# Minibinder variants against a Streptomyces chartreusis cupin domain-containing protein

Target sequence: MCQTVFQPGTGLPLHSHNVEESVLILEGEATAEIAGEFFDLETGQATWVPAGVPHRLFNRGQGVMRIHWVYGGRDVTRTITATGETFEHLSTHDRGGAPTT

Starting binder sequence: MKYLEAKLNEKRKTIFFTSKAKEISDKIIDEIAKELKKIIKENPDFTKIIFKFPSKKMSERGAYLLHKNLFKAKGVSESNPEF

Modelled complex:
């Protein structure tokens, strides 16, 4: 299952992947930061982020934010922008910024 | 474009796509994916893409099918085996 739920006021830290990623907002609203630019998103909108581009989603709304995400490859890594640390996406260390699932 | 509107915002380096499709099928999604890839290829310095469907039901299935079709040449991520 490639879905994640964020409570109000939560989100991921800035990060990048070695592959492109698409994210669809299934429920609620999201604030996306992509390459230093901020976008307000609502249910039914999706983003596409190229490999290597720093991005994050944050829930500034009053309800839950549910997202569906897809990667463009199998051996996905996550690099935390603030620290430069790189993890395999499915490791427990890689999930340190996620508030739920 | 038959199923897709595209608006380019130079200041934000963002392409905003809106689907005009009134229904969803694999054929329609394949055509949207071709239109999407063409615009992205023609505008390589636009690094951000926002895509909108006209309804939530259409957005979930449509986005999944678009992602799957856009990722065909690179393989399907283990993280999204189904909608």
């Amino acid at each position: 299952m490639c879905q994640t739920v964020f409570q109000p006021g939560t989100g991921l830290p800035l990060h990048s992947h070695n592959v492109e990623e698409s994210v669809l907002i299934l429920e609620g609203e999201a604030t996306a930061e992509i390459a230093g630019e901020f976008f307000d998103l609502e249910t039914g909108q999706a983003t596409w982020v190229p490999a290597g581009v720093p991005h994050r989603l944050f829930n500034r709304g009053q309800g839950v934010m549910r997202i569906h995400w897809v990667y463009g490859g199998r051996d996905v890594t996550r690099t935390i922008t603030a620290t430069g640390e790189t993890f395999e996406h499915l490791s427990t260390h890689d999930r340190g910024g996620a508030p739920t699932t | 474009m038959k199923y897709l509107e595209a608006k380019l915002n130079e200041k934000r380096k963002t392409i905003f796509f809106t689907s005009k499709a009134k229904e969803i099928s694999d054929k329609i999604i394949d055509e949207i994916a071709k239109e999407l890839k063409k615009i992205i290829k023609e505008n390589p310095d636009f690094t951000k893409i926002i895509f909108k469907f006209p309804s939530k039901k259409m957005s979930e299935r449509g986005a999944y099918l678009l992602h799957k079709n856009l990722f065909k040449a690179k393989g399907v991520s283990e993280s999204n085996p189904e909608f």

Every structure and outcome here is a computed prediction, and none was measured in the laboratory.

## Phe51→Leu

Predicted binding was reduced by Phe51→Leu, in the binder's third strand. Neither this variant nor the starting design, which served as the initial reference, could be placed reliably on the target, so no contacts explained the difference.

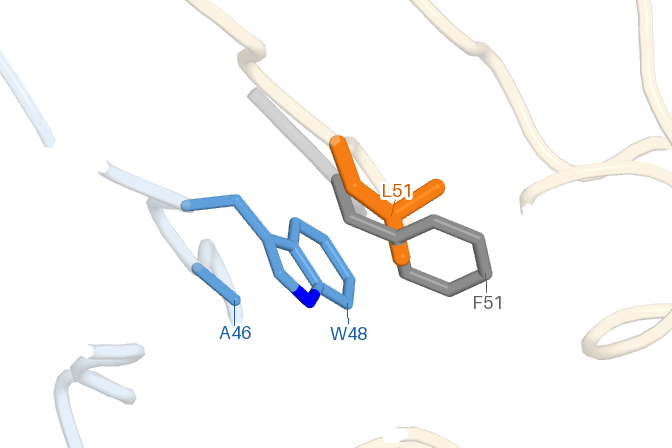
Phe51→Leu is shown near target Ala46 and Trp48, with the old side chain in gray, the new one in orange and target residues in blue. These views use one predicted model apiece and draw its polar contacts as dashes; a bond that most other predictions lack is treated as absent in the text.

## Ala63→Glu

Ala63→Glu, in the binder's second helix, left predicted binding essentially unchanged. The glutamate lay against target Leu24 and hydrogen-bonded to target His68. Although a carboxylate is a plausible partner for histidine, the pairing brought no clear advantage, and the alanine stayed.

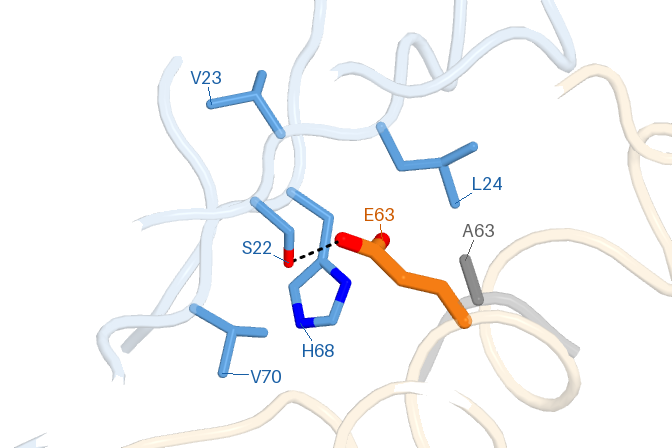
Ala63→Glu is shown with target Ser22, Val23, Leu24, His68 and Val70.

## Phe16→Met

Computed binding held about level with Phe16→Met, in the binder's second strand. The flexible methionine found no consistent partner on the target, and the mutation was not retained.

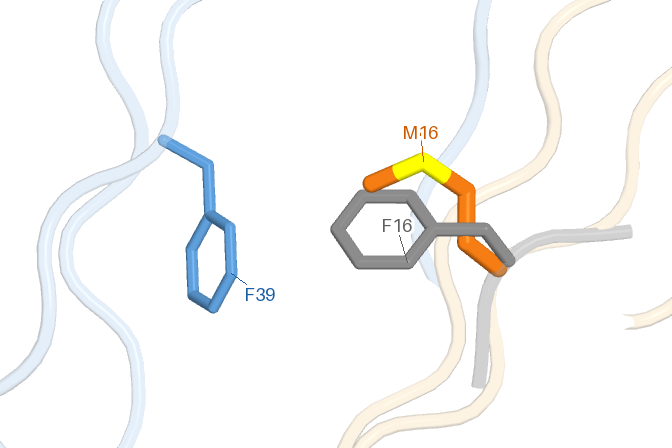
Phe16→Met is shown beside target Phe39.

## Ile50→Ser

With Ile50→Ser, in the binder's third strand, computed binding went down. Like the reference, the variant had no dependable placement. Serine removed most of a hydrophobic side chain well suited to strands, a possible cause that the contacts could not confirm.

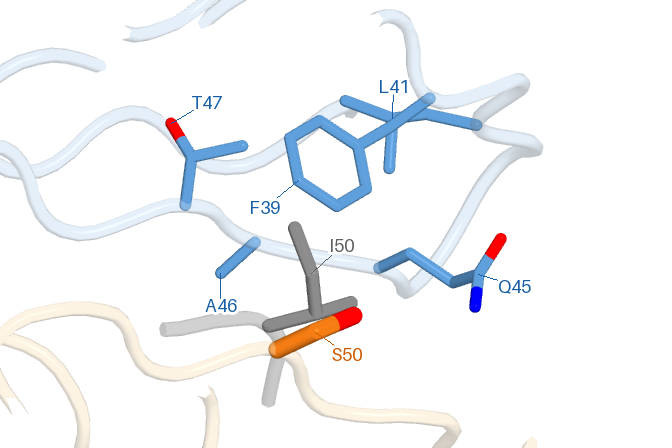
Ile50→Ser is shown with target Phe39, Leu41, Gln45, Ala46 and Thr47.

## Thr47→Phe

Thr47→Phe, in the loop before the binder's third strand, improved predicted binding. Where the reference had no settled position, this variant docked with Phe47 against target Ala35, Pro50 and Val53. These residues offered a nonpolar patch, which a broad ring probably covered better than a small, polar threonine. The variant became the reference.

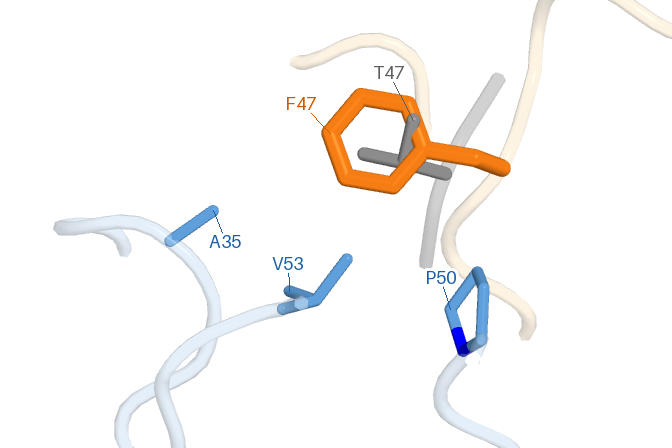
Thr47→Phe is shown with target Ala35, Pro50 and Val53.

## Ile50→Leu

Ile50→Leu reduced predicted binding. In the new reference, binder Ile50 rested on target Phe39 and Thr47, whereas the leucine variant could not be docked with confidence. Leucine matches isoleucine in size and hydrophobicity, so its failure, together with that of serine, suggested that the position needed isoleucine's β-branched shape.

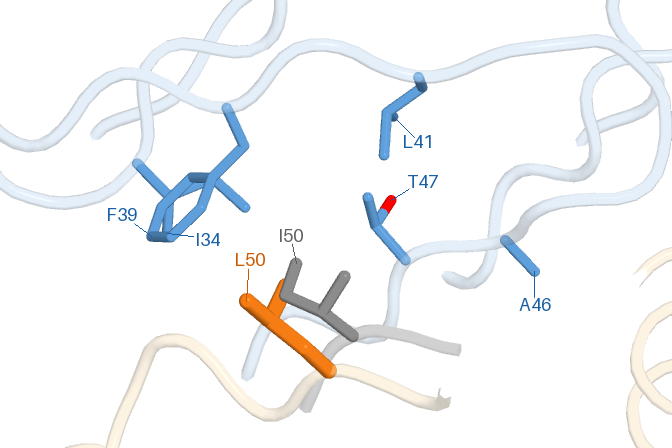
Ile50→Leu is shown with target Ile34, Phe39, Leu41, Ala46 and Thr47.

## Lys52→Phe

Computed binding went down sharply with Lys52→Phe, also in the binder's third strand. The lysine had hydrogen-bonded to the backbone of target Asp40, and the variant lost any reliable binding mode. A phenyl ring cannot donate that bond and may have been too bulky and nonpolar for this spot.

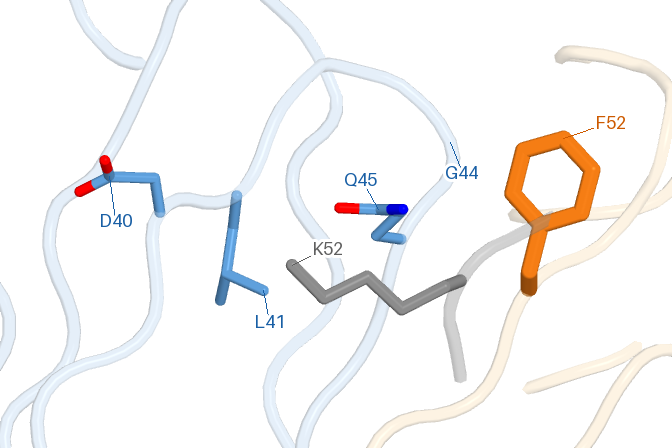
Lys52→Phe is shown with target Asp40, Leu41, Gly44 and Gln45.

## Ser55→Thr

Predicted binding was reduced when Ser55→Thr was made in the loop after the binder's third strand. The serine had sat against target Glu42 and Thr43, but with threonine the binder's placement became uncertain. The contacts did not reveal why one added methyl group mattered.

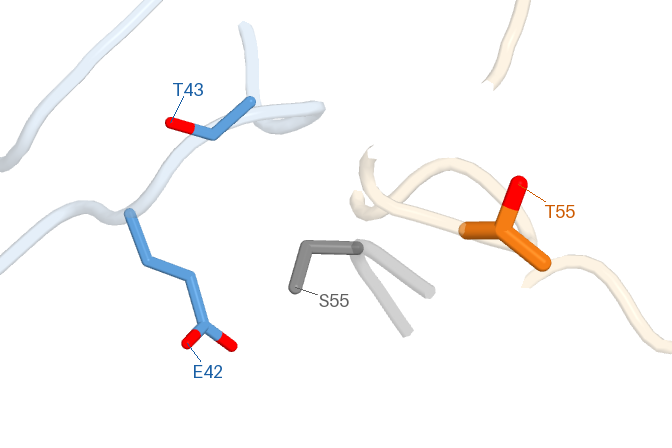
Ser55→Thr is shown beside target Glu42 and Thr43.

## Phe51→Val

Phe51→Val brought computed binding down. Binder Phe51 had touched target Ala46 and shared a backbone hydrogen bond with it, while the variant had no trustworthy docking. Valine suits strands and can make the same backbone bond, so the loss, like that with leucine, pointed to a need for the larger ring.

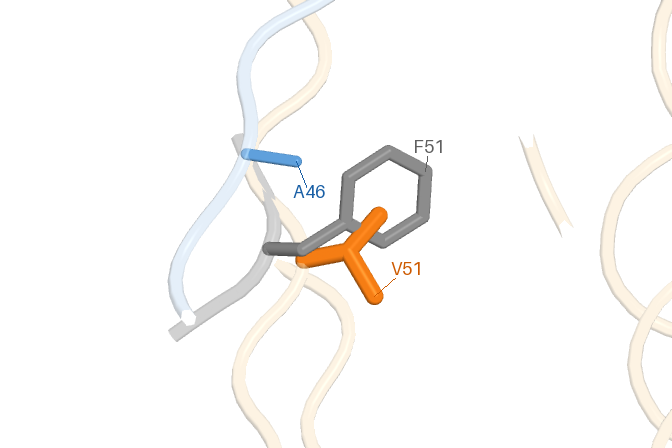
Phe51→Val is shown next to target Ala46.

## Phe47→Tyr

Predicted binding was about the same after Phe47→Tyr. The tyrosine covered target Ala35, Pro50 and Val53 as phenylalanine had, suggesting that the ring mattered and the hydroxyl added little. Elsewhere, binder Tyr64 reached target Met1 and binder His67 hydrogen-bonded to target His68, while binder Leu70 left target Trp48. The reference kept Phe47.

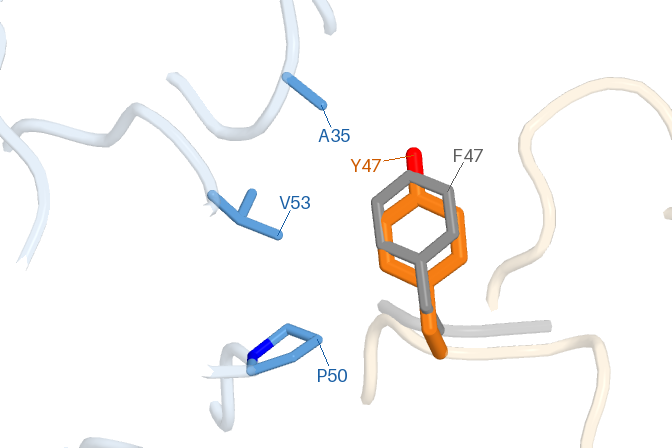
Phe47→Tyr is shown with target Ala35, Pro50 and Val53.

## Glu78→Ala

Glu78→Ala, in the binder's C-terminal loop, made no appreciable difference to computed binding. The glutamate had only grazed target Val70 and Tyr71, and alanine brushed these and Gly72 just as lightly. Other contacts shifted without net effect, including loss of the bond from binder Lys52 to target Asp40. Position 78 appeared peripheral, and the mutation was set aside.

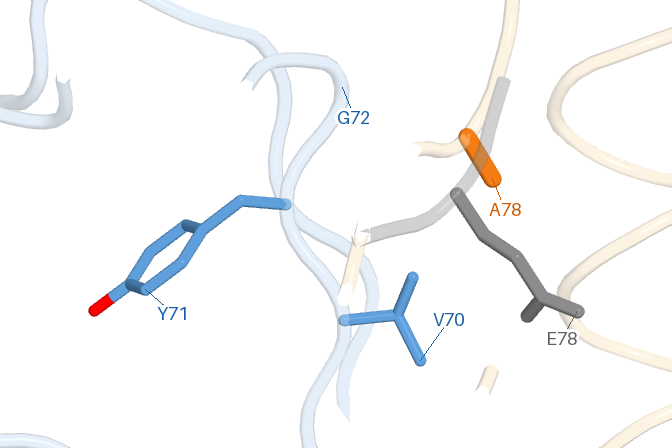
Glu78→Ala is shown with target Val70, Tyr71 and Gly72.

## Ser55→Phe and Phe83→Met

Together, the loop mutations Ser55→Phe and Phe83→Met left predicted binding roughly unchanged. Binder position 55 went from resting on target Glu42 and Thr43 to skimming Thr43 and Gly44. At the binder's terminus, Phe83 had lain against target His68, whereas methionine only brushed target Met1.

Binder His67 gained a hydrogen bond to target His68 and binder Val76 met target Gly72, perhaps offsetting the looser contacts. Neither mutation's effect was isolated, though tolerance of Phe55 argued against simple crowding as the problem with threonine. Neither was kept.

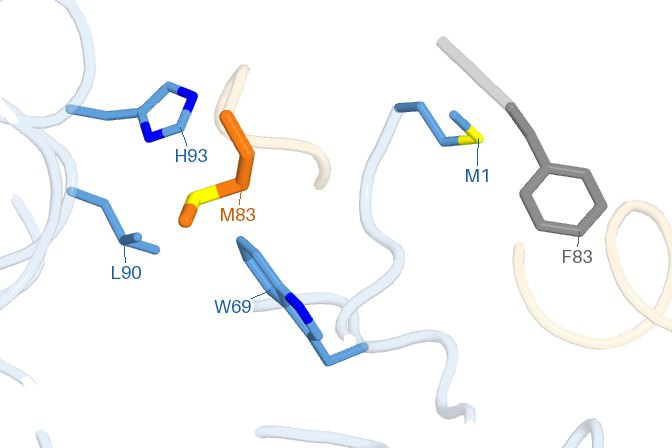
Phe83→Met is shown with target Met1, Trp69, Leu90 and His93, with the old binder superimposed on the new pose.

## Val76→Ile and Pro81→Leu

Computed binding went up with Val76→Ile and Pro81→Leu, both in the binder's C-terminal loop. Ile76 kept the valine's contact with target Glu20 and extended to Gly72. Leu81 also settled against target Gly72, where proline had made no lasting contact. Glycine leaves its backbone exposed, so longer nonpolar side chains may have fitted closely over it, and removing proline may also have let the loop adjust.

Binder Phe53 gained a backbone hydrogen bond with target Gly44, and binder Phe83 met target Val70. Lost were binder Phe51's packing against target Ala46, Lys52's bond to target Asp40 and Ala63's contact with target Leu24. The pair entered the reference together, and the gain could not be assigned to either alone.

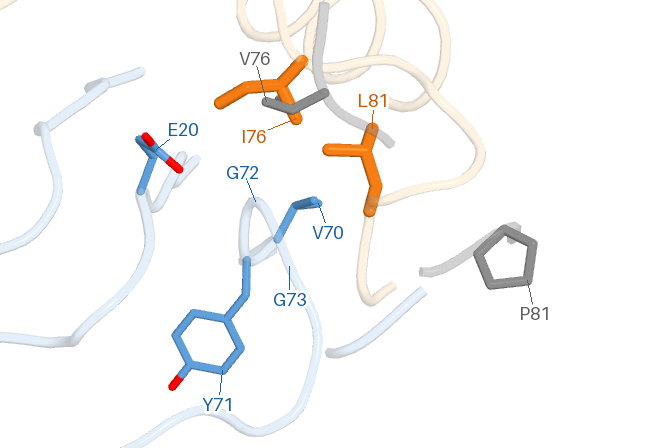
Val76→Ile and Pro81→Leu are shown with target Glu20, Val70, Tyr71, Gly72 and Gly73.

## Phe71→Gln

Phe71→Gln, in the binder's second helix, reduced predicted binding. The ring had nestled among target Glu20, Glu21, Ser22, Trp48, Val70, Tyr71 and Gly72. Glutamine made only glancing contact with Ser22 and the stretch from Val70 to Gly72, probably because a slimmer, polar side chain could not fill the site. Gains elsewhere, including a hydrogen bond from binder Asn80 to the backbone of target Tyr71, did not compensate.

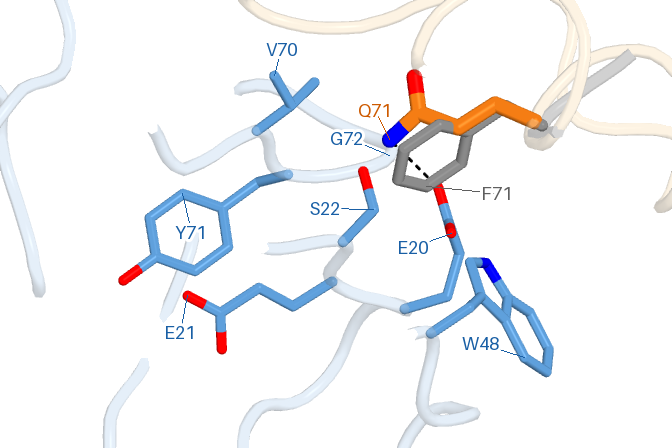
Phe71→Gln is shown with target Glu20, Glu21, Ser22, Trp48, Val70, Tyr71 and Gly72.

## Phe51→Asp

Predicted binding was greatly reduced by Phe51→Asp. In the reference, binder Phe51 engaged target Ala46 only through a backbone hydrogen bond, yet the variant could not be positioned reliably. Since leucine and valine had also fared worse, the ring may have supported the binder's own fold and held this strand in place. Aspartate, charged and poorly suited to strands, would disturb that more.

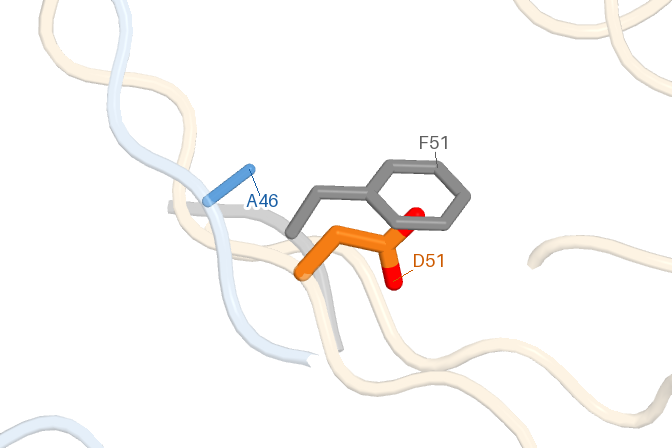
Phe51→Asp is shown next to target Ala46.

## Glu82→Tyr

With Glu82→Tyr, near the binder's C-terminus, computed binding went up substantially. The glutamate's only interaction had been a backbone hydrogen bond with target Tyr71. Tyrosine preserved it and added side-chain contact with target Cys2, Trp69, Arg74 and Leu90. This largely hydrophobic site, with an arginine that can lie along a ring, probably suited an aromatic group far better than a carboxylate.

Binder Leu81 also gained a backbone hydrogen bond to target Arg74, and binder Tyr64 met target Met1, although binder Ile76 drew away from target Gly72. This variant became the reference.

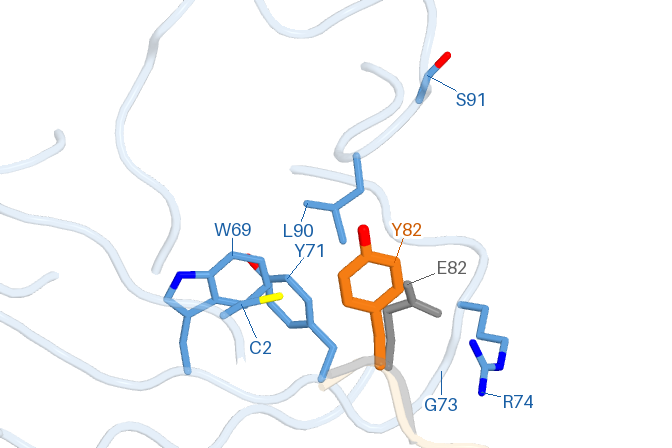
Glu82→Tyr is shown with target Cys2, Trp69, Tyr71, Gly73, Arg74, Leu90 and Ser91.

## Lys74→Leu

Lys74→Leu, in the binder's second helix, caused a large drop in predicted binding. Both side chains lay against target Trp48. Binder Arg12 lost contact with target Glu37 and binder Tyr64 with target Met1, while a few contacts formed elsewhere. Lysine's charge may have interacted favorably with the tryptophan ring, but the contacts alone did not account for so large a drop. Lys74 was retained.

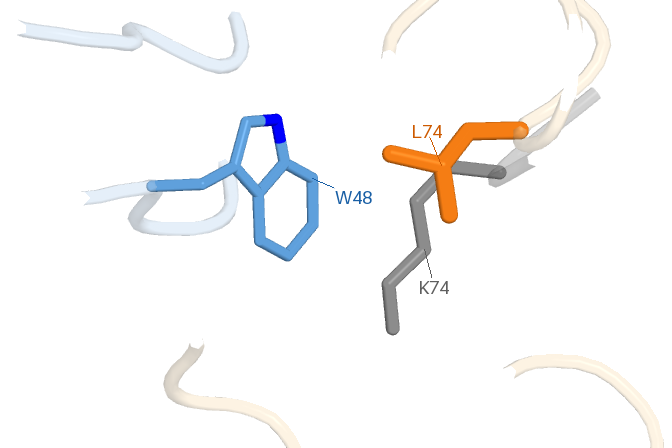
Lys74→Leu is shown beside target Trp48.

## The final design and what the target wants

The best design carried Thr47→Phe, Val76→Ile, Pro81→Leu and Glu82→Tyr. Its predicted binding was far better than that of the starting design, and its interface was modelled with confidence.

Final binder sequence: MKYLEAKLNEKRKTIFFTSKAKEISDKIIDEIAKELKKIIKENPDFFKIIFKFPSKKMSERGAYLLHKNLFKAKGISESNLYF

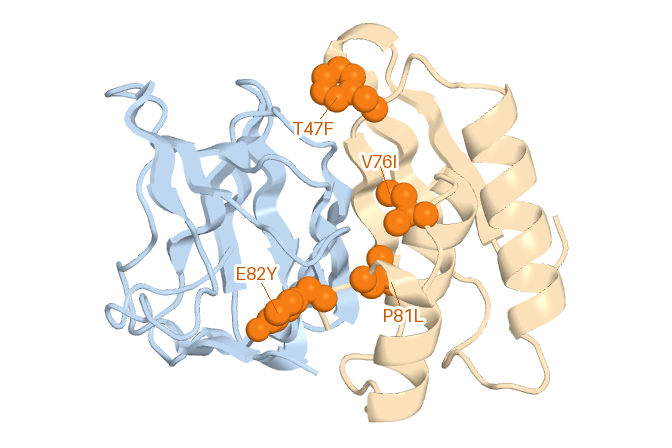
The final complex is shown with the target in pale blue, the binder in pale orange and the side chains that differ from the start as orange spheres.

The predictions favored a binder that paired with the target's backbone. Binder Ile49, Phe51 and Phe53 hydrogen-bonded to target Trp48, Ala46 and Gly44, respectively, while binder Asn80 and Tyr82 did the same with target Gly73 and Tyr71. Along the paired strand, the preferred side chains were β-branched isoleucine at binder position 50, against target Phe39 and Thr47, phenylalanine at 51, and lysine over phenylalanine at 52.

Aromatic side chains were favored at three other binder positions: phenylalanine or tyrosine at 47 for target Ala35, Pro50 and Val53; phenylalanine at 71 between target Ser22, Trp48 and Val70; and tyrosine at 82 for target Cys2, Trp69, Arg74 and Leu90. Nonpolar Ile76 and Leu81 in the binder were supported as a pair. Binder Arg12 formed a salt bridge with target Glu37, and binder His67 hydrogen-bonded to target Ser22, though neither was tested by mutation.

The predictions argued against shrinking binder Phe51, making position 71 polar, or assuming that conservative swaps such as Ile50→Leu and Ser55→Thr were safe. Added hydrophobicity was favored where it reached uncovered target surface, and strongly disfavored in place of binder Lys52 or Lys74.